# Sequence Changes in a Nanobody Against a Flavobacterium DUF1573 Domain-Containing Protein

Target, a DUF1573 domain-containing protein from Flavobacterium: MVAVATVLMSFSINSAISWKSDTVDVGEIPQGTPKMIEFTFKNTGDKEVIISSVKTSCGCTASDYTKEAIAPGKSGFVKATYNAAVKGNFTKTVTVTTNADETAKILTLKGNVI

Starting nanobody, numbered sequentially from its first residue: QVQLVESGGGLVQAGGSLRLSCAASERTSSIKAMGWFRQAPGKEREFVAAIILSIGYTDYADSVKGRFTISRDNNKNTISLQMNSLKPEDTAVYYCAAQRSLYTLQDEEYYDHWGQGTQVTVSS

The two are predicted to dock like this:
């Protein structure tokens, strides 16, 4: 008996998105001055990519992102702006959902507010 | 001009199921994505689910994942929303919406056409 589990998950293993970096350490930054970080990716597949949602780990981080469909070979962005209101070391995440992967991408920004 | 007609709304007991449908009019080849938004009394309209018609990619609000399933009918620009395990907080007017150019799916600002809505009421 051949168990044919045609595993659609084989498509999710071959992601069509290539992130330049998924983690950025901004080092030491001054308290009260917001810090913006841009995460970029390239659509390496053969179909259009959209960003469906972008969620931050706290209200202290605002986000923006490419709203238009991203054609094959083109790049998209996710921006995160940390308000730097609280002194000390921080680690914040940005969760990105696209049509290219079933699993959301976790982007990380970290640093130390002085 | 595209017209969107919803059907399938009604009253159902908590834990029950409903299936909504939305049919788009004659200019179906110009539609790239369709979806559902809902508005409960006194609340802002919120995203429920959407599908990219050409490739069948689906997206869902967190509050409905695992309970709702959006699907498309390849013979027509018709989408359906199967709503299972309904809760009283799912009570709302459900709106069908469409994009003529493909944009991010969860932001209602990027939808060009809207239906009149269909009432879904979930009683406890």
């Amino acid at each position: 008996m051949v168990a044919v589990a045609t595993v659609l998950m084989s498509f999710s293993i071959n992601s069509a998105i290539s992130w330049k970096s998924d983690t950025v350490d901004v080092g030491e930054i001054p308290q009260g001055t917001p810090k913006m970080i841009e995460f970029t990716f390239k659509n390496t597949g053969d179909k259009e990519v959209i960003i469906s949602s972008v969620k931050t780990s706290c209200g202290c981080t605002a986000s923006d992102y490419t709203k238009e469909a991203i054609a094959p070979g083109k790049s998209g962005f996710v921006k995160a702006t940390y308000n730097a209101a609280v002194k000390g070391n921080f680690t914040k995440t940005v969760t990105v959902t696209t049509n290219a992967d079933e699993t959301a991408k976790i982007l990380t920004l970290k640093g130390n507010v002085i | 001009q595209v017209q969107l007609v919803e059907s399938g709304g009604g009253l159902v007991q908590a834990g029950g199921s409903l299936r909504l449908s939305c049919a788009a009019s004659e200019r179906t080849s110009s539609i790239k994505a369709m979806g559902w938004f809902r508005q409960a009394p006194g609340k802002e309209r919120e995203f429920v689910a959407a599908i990219i018609l050409s490739i069948g990619y689906t997206d869902y609000a967190d509050s409905v994942k695992g309970r709702f399933t959006i699907s498309r009918d390849n013979n027509k620009n018709t989408i359906s929303l199967q709503m299972n395990s309904l809760k009283p907080e799912d009570t709302a007017v459900y709106y069908c919406a469409a994009q003529r150019s493909l944009y991010t799916l969860q932001d209602e600002e990027y939808y060009d056409h809207w239906g009149q809505g269909t009432q879904v009421t979930v009683s406890s």

Every structure and outcome below is computed; no experiment has yet tested any of these effects.

## 1. Q106->D

The first variant carries a single replacement in CDR3, Q106->D. In the starting design, which serves as the first template, binder Q106 packs against target S52.

The calculation strongly disfavors this change, and the template stays as it was. No reliable placement emerges for D106. One possible reason is charge: the new aspartate sits directly beside binder D107, and two neighboring acids repel each other.

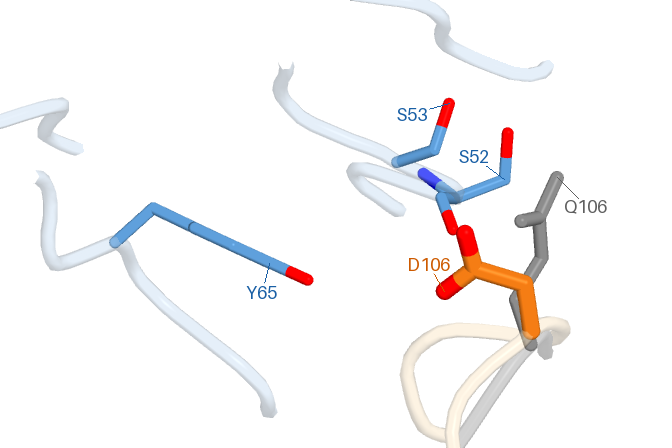
Close-up of Q106->D near target residues S52, S53 and Y65, with the old side chain in gray, the new one in orange and the target in blue. Dashes in these pictures mark polar contacts in a single prediction; the text goes by what most predictions agree on, which may be fewer bonds.

## 2. I52->L, L102->G, Y103->R

Three replacements are made together. In the template, I52 in CDR2 packs on target I50. In CDR3, L102 packs on target I50 and A69 and shares a backbone-to-backbone hydrogen bond with A69, while Y103 lies against target K67 and E68.

Predicted affinity is far lower, so the starting design remains the template. The model gives no dependable position for any of the three new residues. Glycine removes the whole nonpolar side chain of L102, which may contribute, but the effects of the three changes cannot be separated.

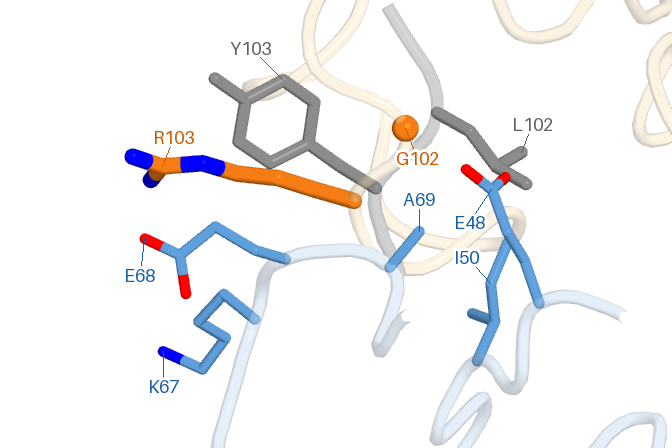
Close-up of L102->G and Y103->R with target residues E48, I50, K67, E68 and A69.

## 3. D107->Q

This variant changes one CDR3 residue, D107->Q. The aspartate makes only marginal contact with target K67.

The replacement is favored by the calculation, and the design carrying Q107 becomes the new template. Q107 now forms a hydrogen bond with target Y65. Glutamine is uncharged but still polar, and its longer side chain probably helps it make this bond.

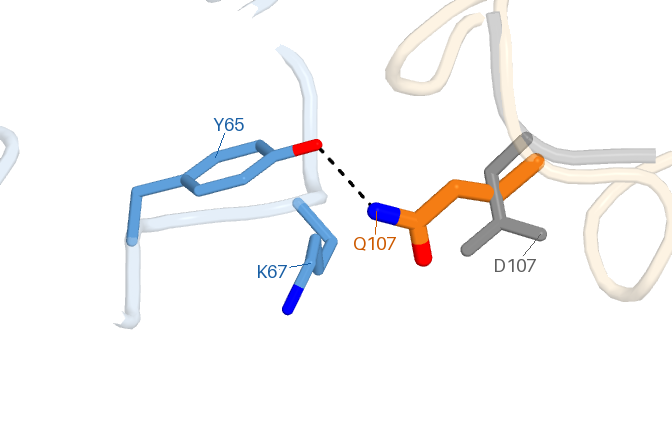
Close-up of D107->Q with target residues Y65 and K67.

## 4. T104->V

Here T104, in the middle of CDR3, becomes valine. The threonine side chain hydrogen-bonds to the backbone of target I51 and packs on Y65 and K67; its own backbone also pairs with that of K67.

Predicted affinity is lower, and T104 is retained. V104 keeps the backbone bond and the packing at K67, but loses the bond to I51 and the contact with Y65. Valine is close to threonine in size but has no hydroxyl group, which likely accounts for the missing side-chain bond.

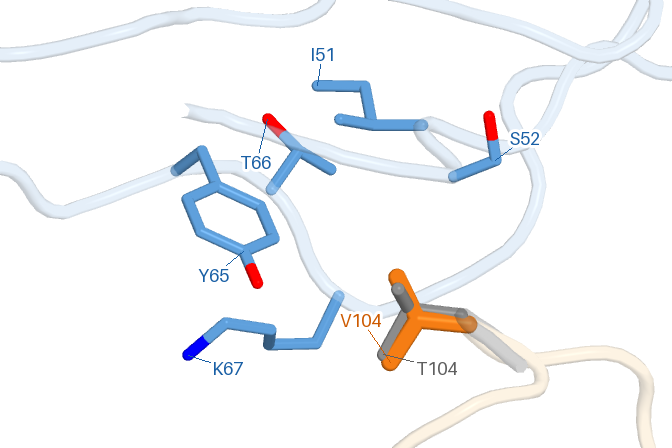
Close-up of T104->V with target residues I51, S52, Y65, T66 and K67.

## 5. I52->L, D59->N, Y110->Q

Two CDR2 replacements are joined by one in CDR3. In the template, I52 packs on target I50, D59 only grazes target S52, and Y110 packs on target K67.

The calculation disfavors the combination by a wide margin, so none of it is carried forward. None of the new residues can be placed with confidence. Replacing Y110 with glutamine gives up an aromatic ring beside K67, a plausible part of the loss, though the variant does not show which change matters most.

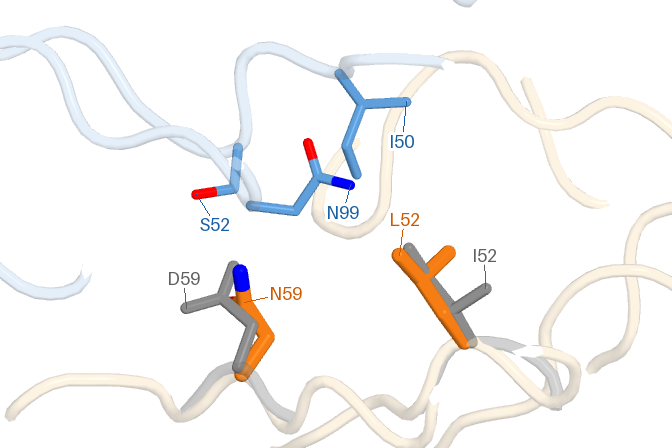
Close-up of I52->L and D59->N, with the variant laid onto the earlier design's pose, and target residues I50, S52 and N99.

## 6. Y103->G

A single replacement converts Y103 in CDR3 to glycine. The tyrosine packs against target K67 and E68.

Predicted affinity is much lower, and the template is unchanged. The model finds no trustworthy arrangement for G103. Because this is the only change, the penalty belongs to position 103; the likely cause is the loss of the large aromatic side chain, which glycine cannot replace.

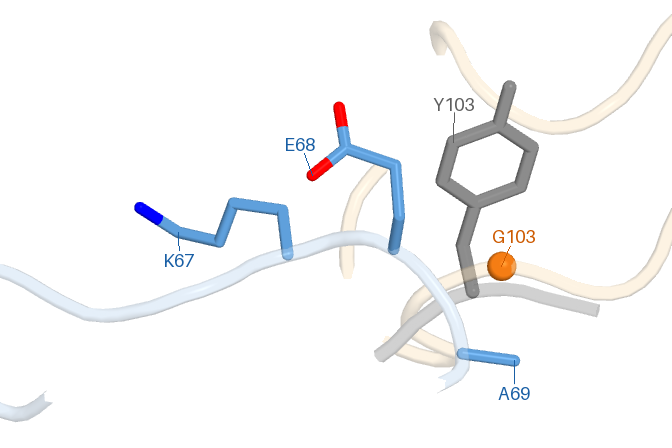
Close-up of Y103->G with target residues K67, E68 and A69.

## 7. I55->V, Y57->R, Y103->Q

This variant alters two CDR2 residues and one in CDR3. I55 has slight contact with target N99. Y57 hydrogen-bonds to target S52 and packs on T98 and N99, and Y103 rests on K67 and E68.

The set is heavily disfavored by the calculation and is dropped. Contacts for the three replacements remain unresolved. Two aromatic residues are lost at once, which may explain much of the result, but the individual contributions are unknown.

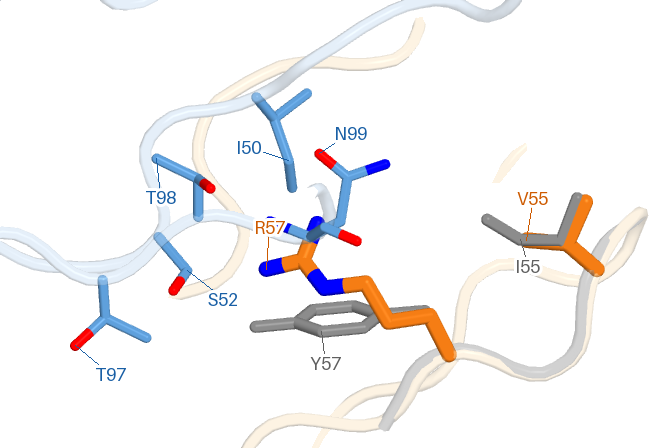
Close-up of Y57->R and I55->V, with the variant laid onto the earlier design's pose, and target residues I50, S52, T97, T98 and N99.

## 8. T104->S

T104 is replaced by serine, a smaller residue that also carries a hydroxyl group. The threonine bonds through its side chain to the backbone of target I51, packs on Y65 and K67, and makes a backbone pair with K67.

Predicted affinity drops sharply, leaving the template in place. S104 has no well-defined pose. Since serine keeps the hydroxyl, the missing methyl group is the likelier culprit, although the contacts alone do not explain so large a fall.

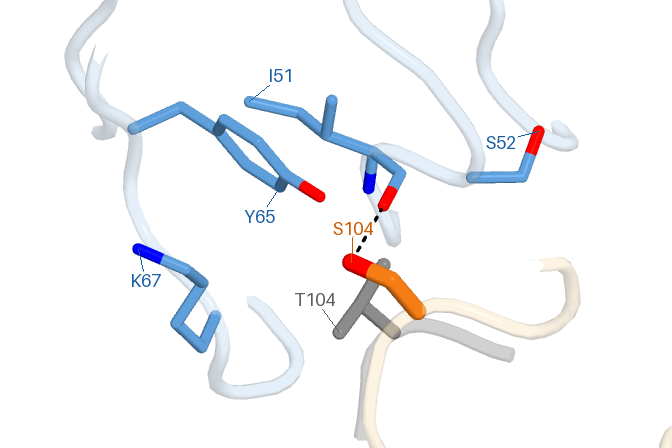
Close-up of T104->S with target residues I51, S52, Y65 and K67.

## 9. D59->S, Y103->L, T104->H

Three positions change: D59 in CDR2, with its faint contact to target S52; Y103, which packs on K67 and E68; and T104, which bonds to the I51 backbone, packs on Y65 and K67, and pairs with K67 through its backbone.

This variant fares far worse in the calculation, and the template does not move. The new residues lack a clear predicted position. Histidine is much bulkier than threonine and may not fit the same space, but the other two replacements could be equally responsible.

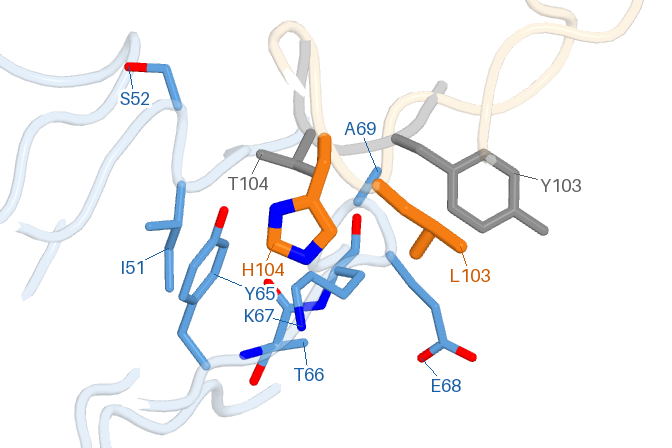
Close-up of Y103->L and T104->H, with the variant laid onto the earlier design's pose, and target residues I51, S52, Y65, T66, K67, E68 and A69.

## 10. L102->F

One nonpolar CDR3 residue replaces another, L102->F. The leucine packs on target I50 and A69 and shares a backbone-to-backbone hydrogen bond with A69.

The calculation strongly disfavors phenylalanine here, and L102 stays. No convincing pose is found for F102. Both side chains are nonpolar, so the problem is more likely the size or shape of the ring than its polarity.

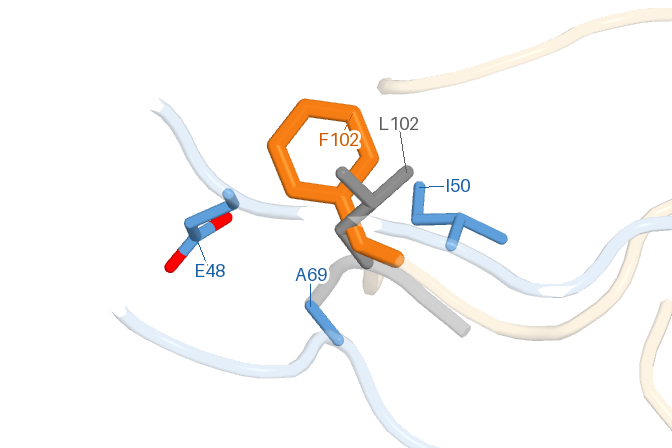
Close-up of L102->F with target residues E48, I50 and A69.

## 11. Y57->G, L102->H, L105->M

The replacements span CDR2 and CDR3. Y57 hydrogen-bonds to target S52 and packs on T98 and N99. L102 packs on I50 and A69, with a backbone bond to A69, and L105 also packs on I50.

Predicted affinity is again much lower, and the template is kept. The three new residues have no settled contacts in the model. Glycine at 57 discards an aromatic side chain and histidine at 102 is more polar than leucine; either could hurt, and the variant does not distinguish them.

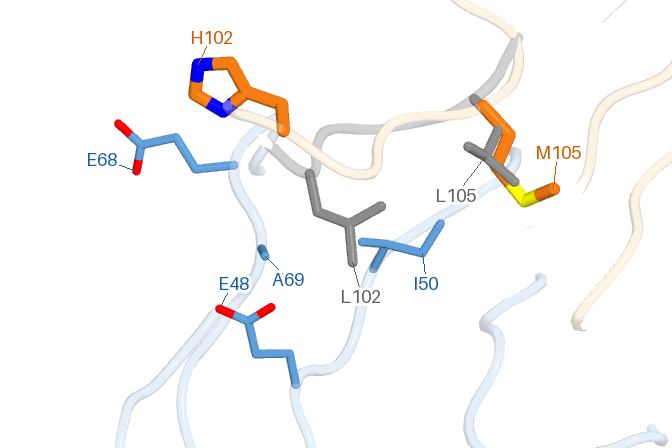
Close-up of L102->H and L105->M, with the variant laid onto the earlier design's pose, and target residues E48, I50, E68 and A69.

## 12. Y57->F, Q106->D, Q107->L

This variant combines one CDR2 replacement with two in CDR3. Y57 hydrogen-bonds to target S52 and packs on T98 and N99, Q106 lightly touches S52 and S53, and Q107 hydrogen-bonds to Y65.

The combination is favored by the calculation, and all three changes enter the new template. F57 packs on S52, T98 and N99. D106 packs on S53, hydrogen-bonds to Y65 and pairs with S52 through its backbone, while L107 packs on K67. Elsewhere, binder D59 gains packing on S52 and a hydrogen bond to S53, D62 packs on K55, and L102 loses its contact with A69. D106 now has an uncharged neighbor at 107, which may make the acid easier to accommodate, but the gain belongs to the set as a whole.

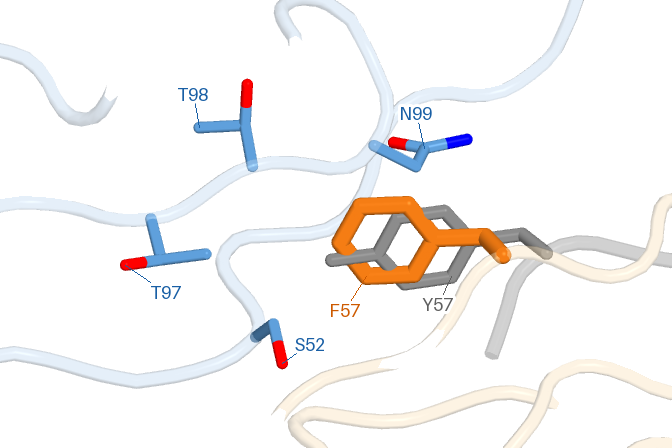
Close-up of Y57->F with target residues S52, T97, T98 and N99.

## 13. F57->G, D106->E, Y110->A

Three residues of the updated template change. F57 packs on target S52, T98 and N99. D106 packs on S53, bonds to Y65 and makes a backbone pair with S52, and Y110 packs on K67.

The result is strongly disfavored, so the template stands. None of the replacements acquires a reliable pose. Two of them remove aromatic side chains, a likely source of trouble; the effect of the longer acid at 106 cannot be read separately.

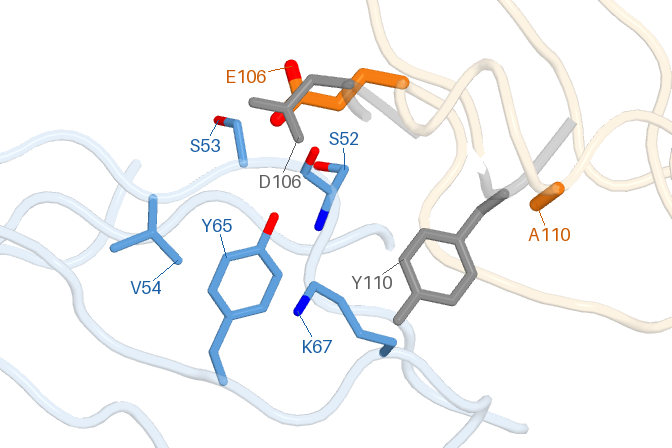
Close-up of D106->E and Y110->A with target residues S52, S53, V54, Y65 and K67.

## 14. T104->I

T104 alone becomes isoleucine. In the current template its side chain hydrogen-bonds to the backbone of target I51 and S52 and packs on Y65 and K67, and its backbone pairs with K67.

Predicted affinity is much lower, and threonine is retained. The placement of I104 is too uncertain to interpret. Isoleucine has no hydroxyl and is larger than threonine, so it probably loses the side-chain bonds and may also crowd the site.

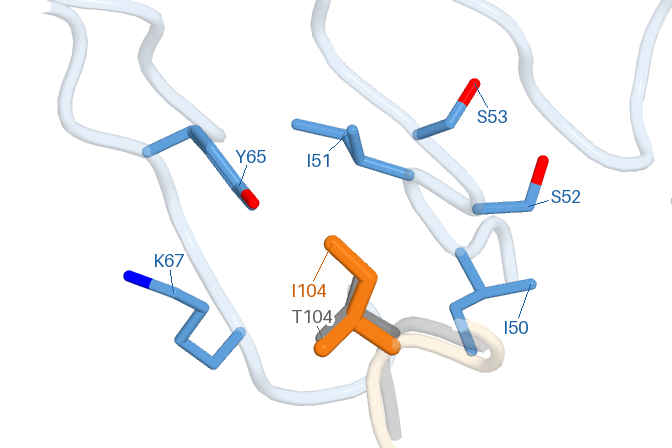
Close-up of T104->I with target residues I50, I51, S52, S53, Y65 and K67.

## 15. F57->L, L102->I, L105->F

All three replacements exchange one nonpolar residue for another. F57 packs on target S52, T98 and N99; L102 packs on I50; L105 packs on I50 and S52 and forms a backbone-to-backbone bond with S52.

Even so, the calculation places this variant far below the template, which is unchanged. Their new contacts cannot be assigned. Polarity is nearly constant, so side-chain size and shape probably matter, without showing at which position.

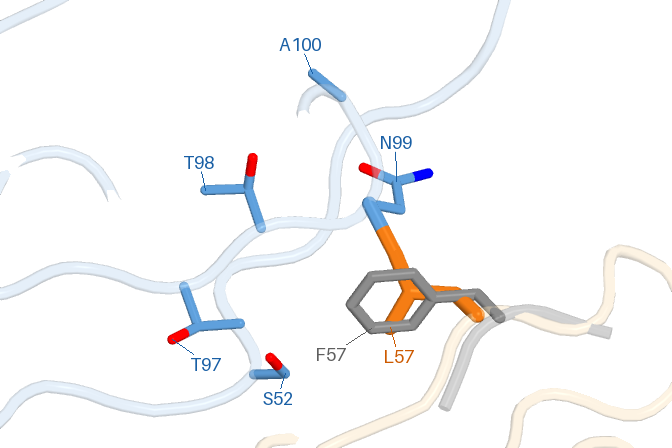
Close-up of F57->L with target residues S52, T97, T98, N99 and A100.

## 16. T104->G

Glycine replaces T104, whose side chain bonds to the backbone of target I51 and S52 and packs on Y65 and K67, alongside a backbone pair with K67.

The change is strongly disfavored and is not kept. The model offers no firm position for G104. Glycine has neither the hydroxyl nor the methyl group of threonine, which likely removes both the bonding and the packing.

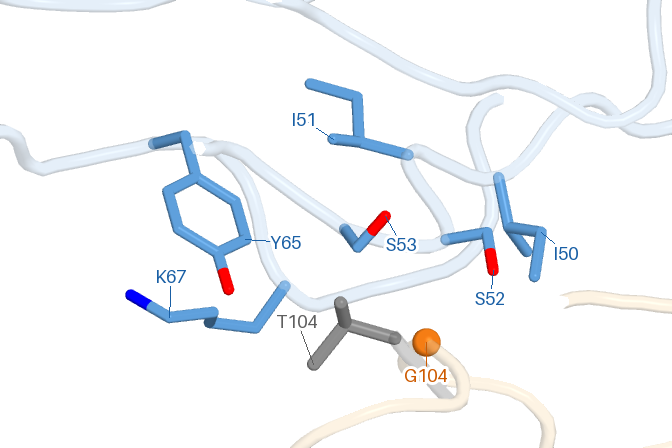
Close-up of T104->G, with the variant laid onto the earlier design's pose, and target residues I50, I51, S52, S53, Y65 and K67.

## 17. I52->Y, L107->E, Y110->W

This variant enlarges I52, which packs on target I50, and Y110, which packs on K67. It also replaces L107, another K67 contact, with glutamate.

Predicted affinity falls a long way, and the template remains. No new contact is confidently modelled. A negative charge near K67 might be expected to help, so charge at that lysine does not explain the outcome; the added bulk at 52 or 110 may.

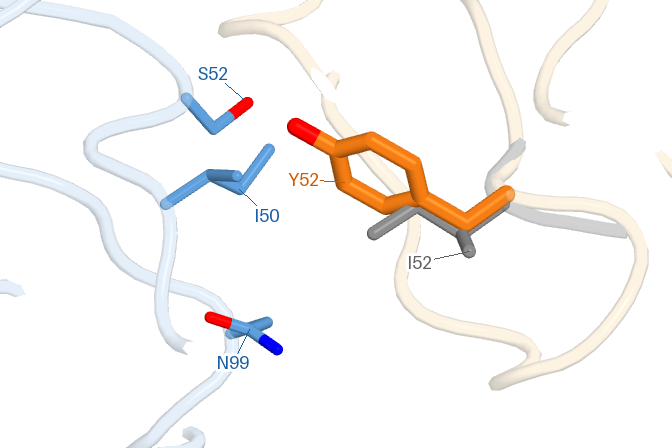
Close-up of I52->Y, with the variant laid onto the earlier design's pose, and target residues I50, S52 and N99.

## 18. D106->G

The last variant changes only D106 to glycine. The aspartate packs on target S53, hydrogen-bonds to Y65 and pairs with S52 through its backbone.

Predicted affinity is lower, and D106 is kept. G106 has no stable contact with the target, and D59 also loses its contacts with S52 and S53. New packing by L102 on A69 and by T104 on S52 does not compensate. The likely reason is the loss of the polar, charged side chain.

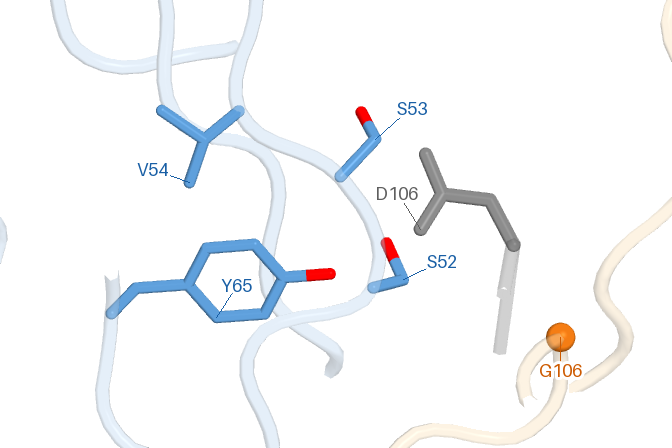
Close-up of D106->G with target residues S52, S53, V54 and Y65.

## Final design

The best design is the template from variant 12, which carries Y57->F, Q106->D and D107->L relative to the start. Its predicted affinity is far higher than the starting design's, and its modelled interface is moderately confident.

Final sequence: QVQLVESGGGLVQAGGSLRLSCAASERTSSIKAMGWFRQAPGKEREFVAAIILSIGFTDYADSVKGRFTISRDNNKNTISLQMNSLKPEDTAVYYCAAQRSLYTLDLEEYYDHWGQGTQVTVSS

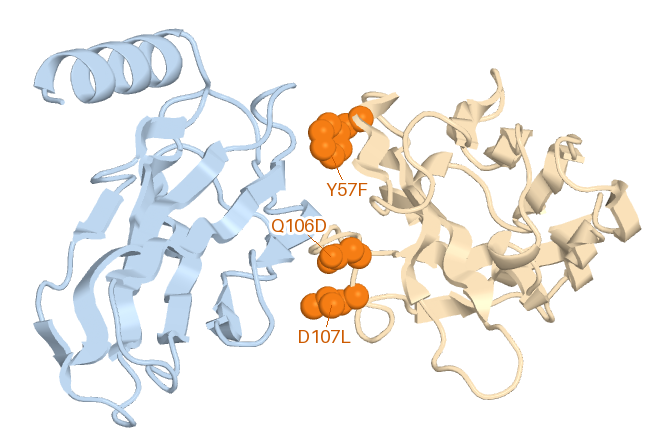
The whole final complex, with the target in pale blue, the binder in pale orange and the side chains that differ from the start as orange spheres.

## What this target wants from a binder

The predictions favor a CDR3 centered on T104. Valine there is worse, and serine, isoleucine and glycine are far worse, so the site appears to want both a hydroxyl and a methyl group on a small side chain, facing target I51, S52, Y65 and K67.

Around it, position 103 favors an aromatic residue beside K67 and E68, since glycine alone is costly. Position 102 favors leucine against I50; phenylalanine alone is strongly disfavored. Position 106 favors aspartate over glycine near S52, S53 and Y65, but depends on context: the same acid fails beside D107 and is accepted alongside L107 and F57. At 107, glutamine improves on aspartate, and leucine is accepted as part of a favorable set.

Other lessons are less certain because the changes came together. An aromatic residue at 57 suits S52, T98 and N99, and every variant lacking one there fails. Keeping I52 and L105 near I50, and Y110 near K67, is the cautious choice. D59 and D62 offer supporting contacts to S52, S53 and K55.

What the predictions advise against is shrinking or enlarging T104, stripping the side chain from 103, placing a bulky ring at 102, or setting two acids side by side at 106 and 107.